# Substitutions in a nanobody against a DUF3006 protein

The target is a DUF3006 domain-containing protein from Bacillales.

Target sequence: MGVIFTDYGIEISIENGRYFLNYDEGELVPQFRTIEITFEEAEKAKLSPKDAYEVIIAFQNKELREKMKNNE

Starting nanobody, numbered sequentially along the chain: QVQLQESGGGLVQAGGSLRLSCAASGSGSRIRGMGWYRQAPGKQRELVAAIYLLDFTDYANSVKGRFTISRDNAANTVYLQMNSLKPEDTAVYYCNVAAYNRGGLIDMYWGQGTQVTVSS

The predicted pose of the binder on its target:
């Protein structure tokens, strides 16, 4: 596992050319989650905490959209 | 558990408007998406409109420009404003919420349905 960035509560890593972002999704206690992101999303997340938040929200909305579309 | 209470359905003439409301109660702090589905007799249920995090929205092509989804996060309530109604909008409309569970998966909760009837 190749960690390439650690700041403001996230960690970005690369493994076999694939990029991953680790973040805390917990409410009362930490609950870390790792998601696969694109190179472009990794570059965006490194720019600022706000940009990292936007990458995470876009991922979560993609999951929600897929779930709700598949519930037809 | 999330419990949903729908309201606002009824009978309306073509060209008219209705506003549906759906209030969520229970353990709703992890609600992340809310939406409306509809099912006409003999047809498959279809997603009409959905609203997600940061108020991103999706609409079925058949309702774009006529229906508007919105929500009040403080009240855990989602609304569907239906304008320029057509007879083909006649269906049972179901509220749905999507919430993350403790395992990071998404659970879906359904309302009882409210009838919307559009007469010509």
């Amino acid at each position: 596992m190749g960690v390439i960035f650690t700041d403001y509560g996230i960690e970005i890593s690369i493994e076999n050319g694939r990029y991953f972002l680790n973040y805390d999704e917990g409410e009362l206690v930490p609950q870390f989650r790792t998601i696969e992101i694109t190179f472009e999303e990794a570059e965006k997340a490194k720019l600022s905490p706000k940009d990292a938040y936007e990458v995470i929200i876009a991922f979560q909305n993609k999951e929600l959209r897929e779930k709700m579309k598949n519930n037809e | 558990q999330v419990q949903l209470q729908e309201s606002g359905g009824g009978l309306v003439q073509a060209g008219g408007s209705l506003r549906l409301s759906c209030a969520a109660s229970g353990s709703g702090s992890r609600i992340r998406g809310m939406g409306w589905y509809r099912q006409a007799p003999g047809k498959q249920r279809e997603l009409v409109a959905a609203i997600y995090l940061l108020d991103f929205t999706d609409y079925a092509n058949s309702v774009k420009g006529r229906f508007t989804i919105s929500r009040d996060n403080a009240a855990n309530t989602v609304y569907l404003q239906m304008n320029s109604l057509k007879p083909e909008d006649t269906a049972v409309y179901y509220c749905n919420v999507a919430a993350y569970n403790r395992g990071g998966l998404i659970d879906m909760y359904w309302g009882q349905g409210t009838q919307v009837t559009v007469s010509s």

Every structure and binding outcome here is a computed prediction, not a measurement.

## F56I/Y100M

The starting design is the first reference. Its Phe56, in CDR2, only grazes target Asn61, while Tyr100, in CDR3, hydrogen-bonds to target Glu63.

Q: What would you expect F56I/Y100M to do to binding strength, if anything?

A: Probably nothing, and the reference stays. Ile56 remains peripheral, and Met100 finds no steady partner. The bond to target Glu63 appears dispensable in this setting.

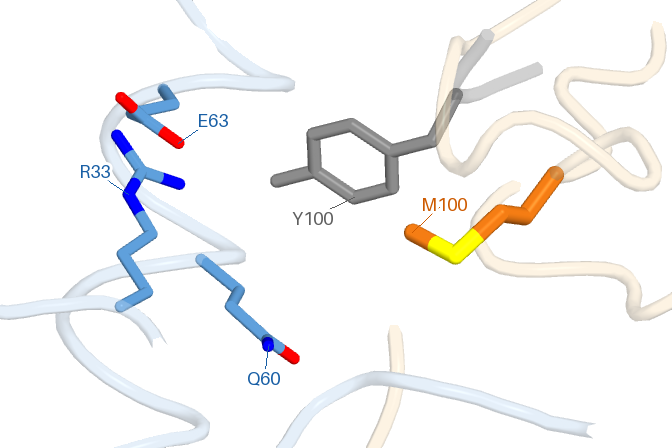
Y100M near target Arg33, Gln60 and Glu63, with the old side chain gray, the new one orange and target residues blue. Here and below, any dashes link polar atoms that lie close in one sampled model; the text goes by what most predictions agree on, which may be fewer bonds.

## R30I/R32E/D58Y

In CDR1, Arg30 brushes target Glu25 and Glu27, while Arg32 forms a salt bridge with Glu27 and rests on target Leu64. In CDR2, Asp58 pairs with target Arg65.

Q: Would R30I/R32E/D58Y be a predicted gain or loss for binding?

A: A large predicted loss, with no reliable bound arrangement. Charge is a plausible cause: Glu32 would face an acidic target loop, and Tyr58 cannot form a salt bridge.

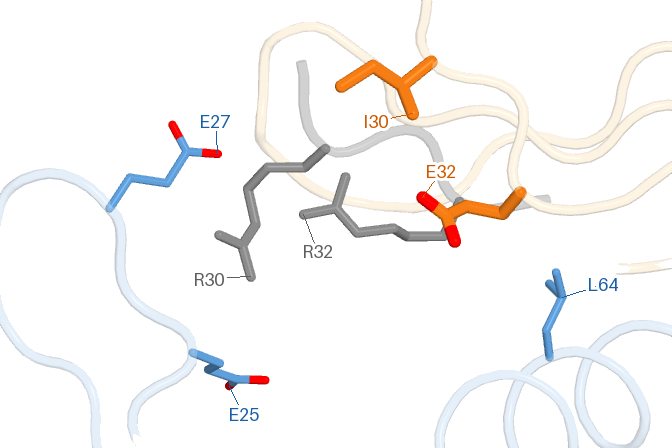
R32E and R30I with target Glu25, Glu27 and Leu64.

## A99T

Ala99, in CDR3, has no lasting contact with the target.

Q: Is A99T tolerated without loss of predicted affinity?

A: Yes, modelled affinity is about the same, and the reference stays. Thr99 also finds no partner, so its added hydroxyl probably has little to offer.

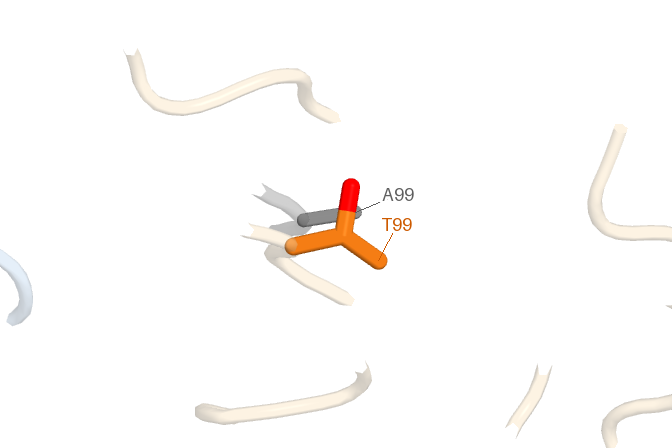
A99T, with no target residue near enough to draw.

## R102K

Arg102, in CDR3, hydrogen-bonds through its backbone to target Gln31.

Q: Following R102K, how does predicted binding compare with the reference?

A: The candidate is expected to bind comparably and is not kept. Lys102 makes the same backbone bond and retains the positive charge, which likely explains the tie.

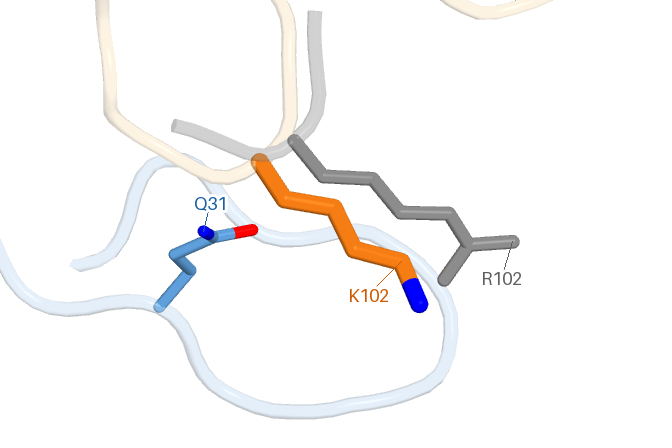
R102K beside target Gln31.

## G33L/L54F/A98R

Gly33 in CDR1 and Ala98 in CDR3 skim target Leu64, with Ala98 also near target Met68. Leu54, in CDR2, lies against target Tyr53 and Ile57.

Q: What effect on binding would you expect from G33L/L54F/A98R?

A: Probably a severe weakening. No convincing complex emerges. Large side chains at binder positions 33 and 98 may crowd the target helix, though the three substitutions cannot be separated.

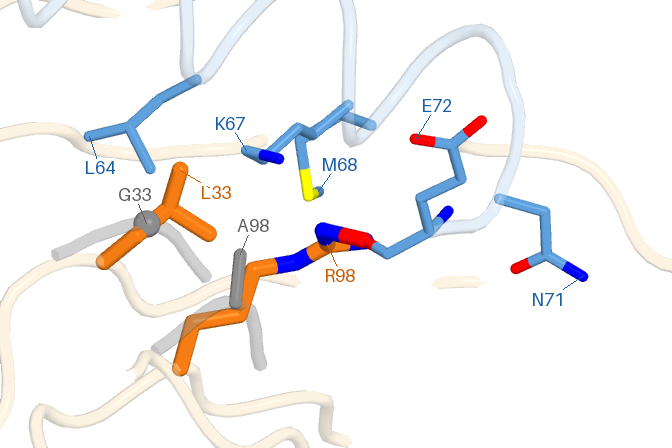
A98R and G33L with target Leu64, Lys67, Met68, Asn71 and Glu72.

## M34L/R102I

Met34, in CDR1, scarcely reaches target Met68, and binder Arg102 has its backbone bond to target Gln31.

Q: Is M34L/R102I a gain or a loss for modelled binding?

A: Neither, by prediction, so the reference stands. Leu34 stays marginal, and Ile102 only brushes target Gln31. Neither the bond nor the charge at binder position 102 seems essential.

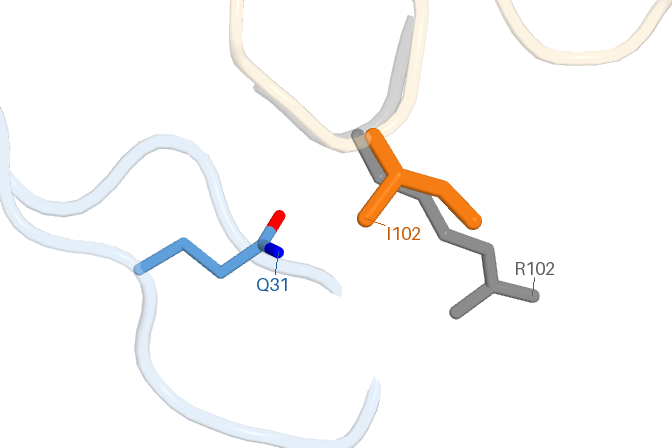
R102I beside target Gln31.

## G33A/G104F/M108D

Binder Gly33 skims target Leu64. In CDR3, Gly104 hovers near target Glu25 and Arg33, and Met108 lies against target Lys67, Met68 and Asn71.

Q: Does predicted affinity hold up under G33A/G104F/M108D?

A: Yes, it is even predicted to improve, and this candidate becomes the reference. Ala33 now rests on target Leu64. Phe104 spreads across target Glu25, Gln31, Phe32 and Arg33, while Asp108 forms a salt bridge with target Lys67 and a hydrogen bond with Asn71. In the framework, Tyr37 and the Leu47 backbone add hydrogen bonds to target Asn71 and Glu72, respectively.

Filling space and pairing charges could both help, but no single substitution can take the credit.

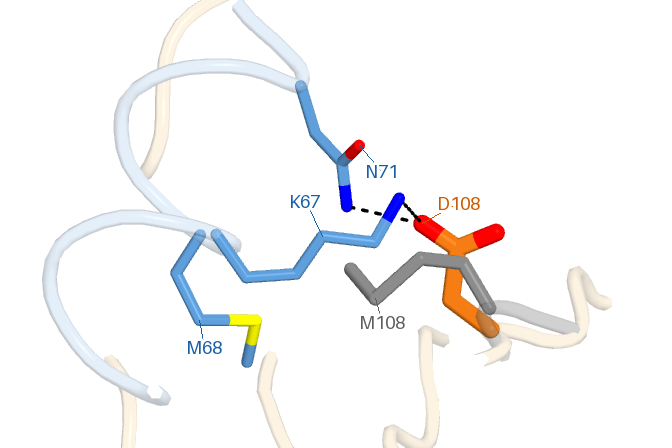
M108D with target Lys67, Met68 and Asn71.

## F56V

Binder Phe56 makes only glancing contact with target Asn61 and Arg65.

Q: How should the F56V candidate bind relative to the new reference?

A: Comparably, in the prediction, and it is not adopted. Val56 is just as peripheral, which probably explains the tolerance. A salt bridge from binder Arg30 to target Glu25 disappears without evident cost.

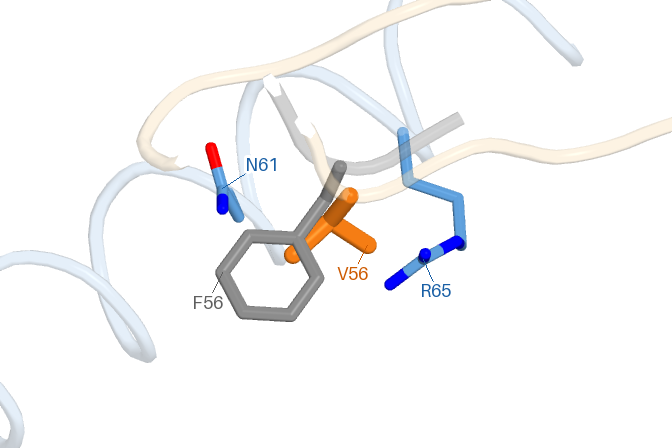
F56V with target Asn61 and Arg65.

## R30K/R32K

In the current reference, binder Arg30 engages target Glu25 through packing, a salt bridge and a bond to its backbone, and also hydrogen-bonds to target Gln31. Binder Arg32 now only leans on target Leu64.

Q: What would you expect R30K/R32K to do to binding?

A: Probably strengthen it, and both lysines carry forward. Lys32 takes over the salt bridge to target Glu25 while staying against Leu64, and Lys30 settles against target Glu27. The slimmer lysine may fit better between the acidic loop and the helix, but with Arg30's hydrogen bonds gone, the contacts do not fully explain the gain.

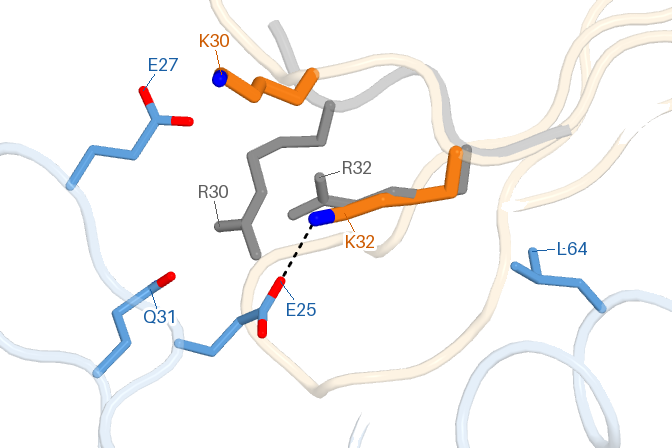
R30K and R32K with target Glu25, Glu27, Gln31 and Leu64.

## F104W

Binder Phe104 covers a strand-and-loop patch formed by target Glu25, Gln31, Phe32 and Arg33.

Q: Would F104W be a gain or a loss for predicted binding?

A: A predicted gain, giving a new reference. Trp104 keeps those contacts, reaches target Tyr23 and hydrogen-bonds to the backbone of target Phe32. Binder Asn101 adds a backbone bond to target Gln31. Tryptophan likely suits this patch because it offers both a broader ring and an NH donor that phenylalanine lacks.

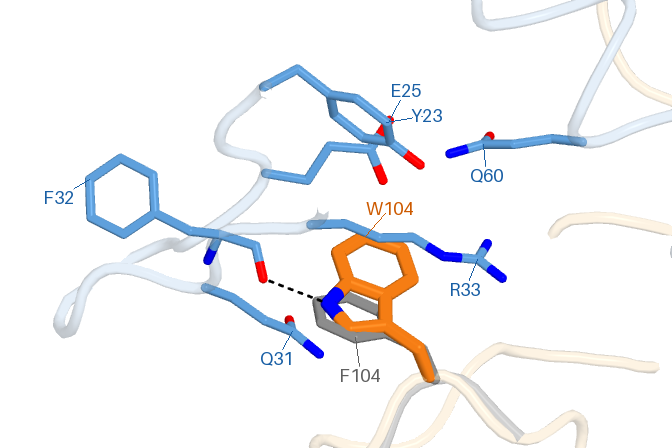
F104W with target Tyr23, Glu25, Gln31, Phe32 and Arg33.

## K30V/A98K

Binder Lys30 now only brushes target Glu25 and Glu27, and binder Ala98 sits just at the edge of target Leu64.

Q: Is K30V/A98K tolerated without loss of modelled affinity?

A: No, predicted affinity falls sharply. Val30 touches target Glu27, and Lys98 presses against target Leu64, Lys67 and Met68. Binder Lys32 switches from target Glu25 to Glu27, and binder Tyr100 loses target Gln60 and Glu63. A long, positive side chain beside target Lys67 may be the problem, consistent with the earlier candidate containing A98R.

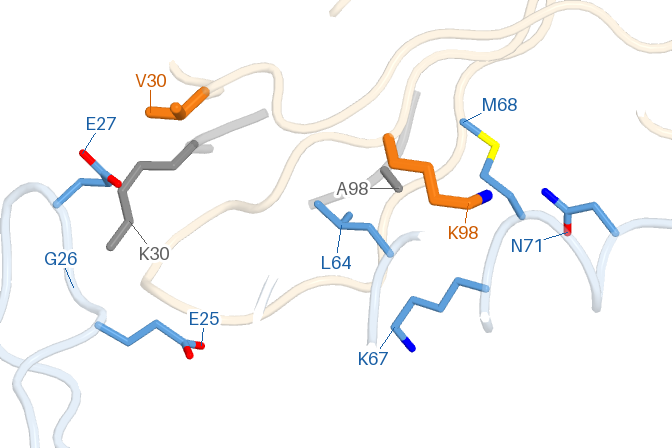
A98K and K30V with target Glu25, Glu27, Leu64, Lys67 and Met68.

## G35M/Y52R/I106F

Gly35 in CDR1 grazes target Met68. Tyr52 in CDR2 covers target Leu64, Arg65 and Met68, and Ile106 in CDR3 nestles against target Glu63, Leu64 and Lys67.

Q: After G35M/Y52R/I106F, how does computed binding compare with the reference?

A: It is predicted to be far worse, and the nanobody cannot be placed with confidence. Arg52 would bring positive charge near target Arg65, and the added bulk elsewhere may obstruct the helix.

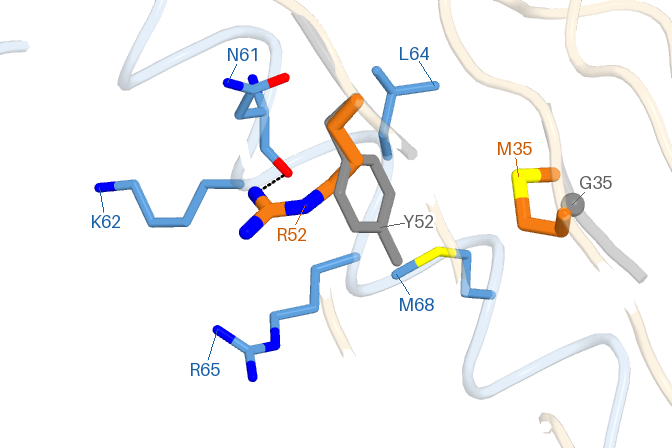
Y52R and G35M with target Asn61, Leu64, Arg65 and Met68.

## Y52F/I106T

Binder Tyr52 and Ile106 both touch target Leu64. The tyrosine also reaches target Arg65 and Met68, and the isoleucine target Glu63 and Lys67.

Q: What, if anything, would you expect Y52F/I106T to do to binding?

A: Probably weaken it greatly. Phe52 keeps the ring's contacts and adds target Asn61, but Thr106 retains only target Lys67. Binder Lys32 and Tyr100 lose their bonds to target Glu25 and Glu63. This points toward lost hydrophobic packing at position 106, although the missing tyrosine hydroxyl could also matter.

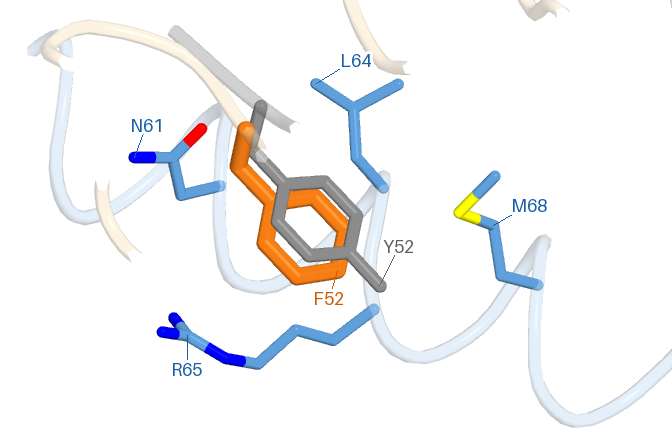
Y52F with target Asn61, Leu64, Arg65 and Met68.

## Y100L/I106V

Binder Tyr100 rests on target Gln60 and hydrogen-bonds to Glu63, while binder Ile106 spans target Glu63, Leu64 and Lys67.

Q: Should we expect a gain or a loss in binding from Y100L/I106V?

A: A large computed loss. Leu100 leaves the helix and only grazes target Glu27. Val106 holds target Lys67, adding a backbone bond, but gives up Glu63 and Leu64. Since Y100M was tolerated in an earlier background, shortening residue 106 is the likelier cause, though it is not tested alone.

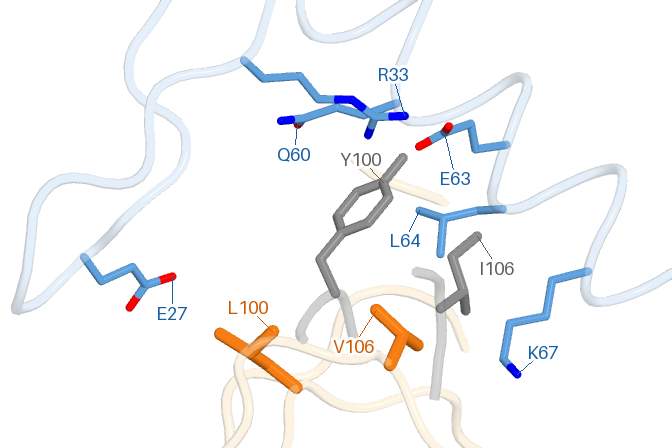
I106V and Y100L with target Glu27, Gln60, Glu63, Leu64 and Lys67.

## L53W/L54M/W104Q

In CDR2, Leu53 meets target Ile57, Gln60 and Leu64, with a backbone bond to Asn61, and Leu54 meets target Tyr53 and Ile57. Binder Trp104 covers the patch around target Phe32.

Q: Can the binder take L53W/L54M/W104Q and keep its predicted affinity?

A: No, modelled affinity drops steeply. Trp53 and Met54 pack only against target Ile57, though the backbone bond survives. Gln104 hydrogen-bonds to target Glu25 and Arg33 but abandons Tyr23, Gln31 and Phe32. The new polar bonds apparently cannot repay the packing lost across both sites.

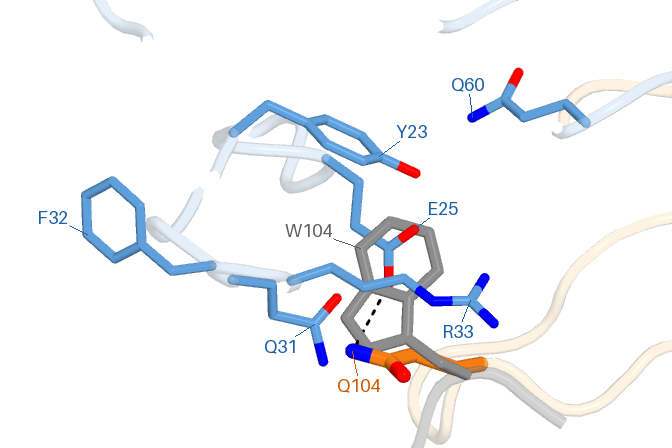
W104Q with target Tyr23, Glu25, Gln31, Phe32 and Arg33.

## W104G

Binder Trp104 lies across target Tyr23, Glu25, Gln31, Phe32 and Arg33, bonding to the Phe32 backbone.

Q: With W104G, how does modelled binding compare with the reference?

A: It is predicted to be worse. Gly104 hardly reaches target Glu25 and Arg33, and binder Lys32 and Asn101 lose their bonds to target Glu25 and Gln31. This lone substitution suggests that the ring both covers the patch and steadies nearby contacts.

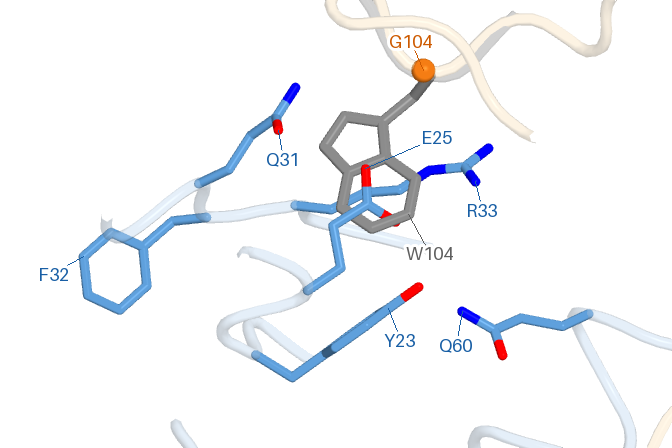
W104G with target Tyr23, Glu25, Gln31, Phe32 and Arg33.

## Y52F/L53V/Y100W

Binder Tyr52 and Leu53 line the target helix between Ile57 and Met68, and binder Tyr100 contacts target Gln60 and Glu63.

Q: What change in binding would you expect from Y52F/L53V/Y100W?

A: Probably a large weakening. Phe52 stays on the helix, but Val53 loses target Gln60 and Leu64, and Trp100 shifts to target Glu25. Binder Lys32 loses its salt bridge to that glutamate, and binder Ala33 comes off target Leu64. Looser packing around Leu64 is a plausible cause, with individual contributions unresolved.

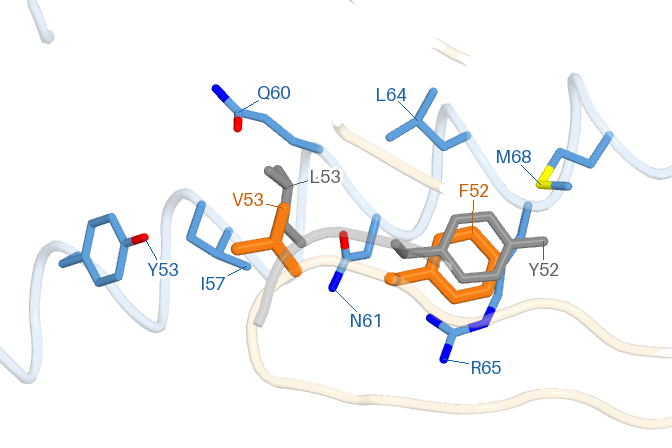
Y52F and L53V with target Ile57, Gln60, Asn61, Leu64, Arg65 and Met68.

## The final design: R30K/R32K/G33A/G104W/M108D

The best design is the reference established by F104W. It is predicted to bind far better than the start, with a confidently modelled interface.

Final sequence: QVQLQESGGGLVQAGGSLRLSCAASGSGSKIKAMGWYRQAPGKQRELVAAIYLLDFTDYANSVKGRFTISRDNAANTVYLQMNSLKPEDTAVYYCNVAAYNRGWLIDDYWGQGTQVTVSS

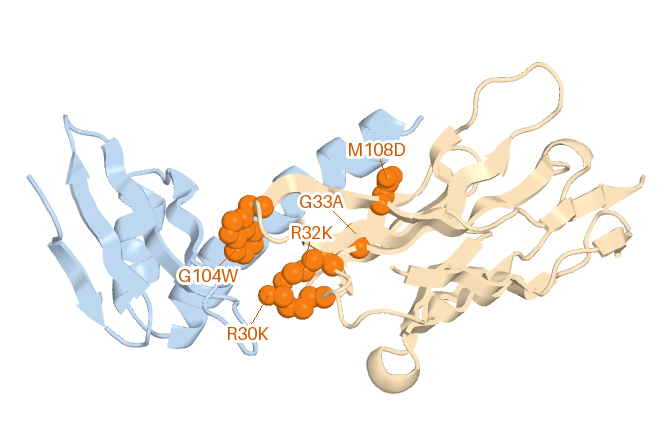
The final complex, with the target pale blue, the binder pale orange and side chains that differ from the start as orange spheres.

## What this target wants from a binder

Along the target helix, the predictions favor close hydrophobic packing around Ile57, Leu64 and Met68. Binder Ala33, Tyr52, Leu53, Leu54 and Ile106 supply it, while framework Tyr37, Arg45, Leu47 and Trp110 hold the helix's end. On the patch around target Phe32, they favor a broad aromatic with a hydrogen-bond donor. Binder Trp104 is the best-supported choice, outperforming phenylalanine and glycine in single substitutions.

The models also favor complementary charges: binder Lys32 against target Glu25, Asp58 against target Arg65, and Asp108 against target Lys67. Binder positions 56, 99 and 102 tolerate the substitutions tried, while the evidence for Tyr100 is mixed.

The predictions argue against removing the ring at binder position 104. On the less direct evidence of combined substitutions, they also disfavor bulk at 33, 35 or 98, shorter side chains at 53 or 106, replacing Tyr52, and giving up the matched charges at 32 and 58.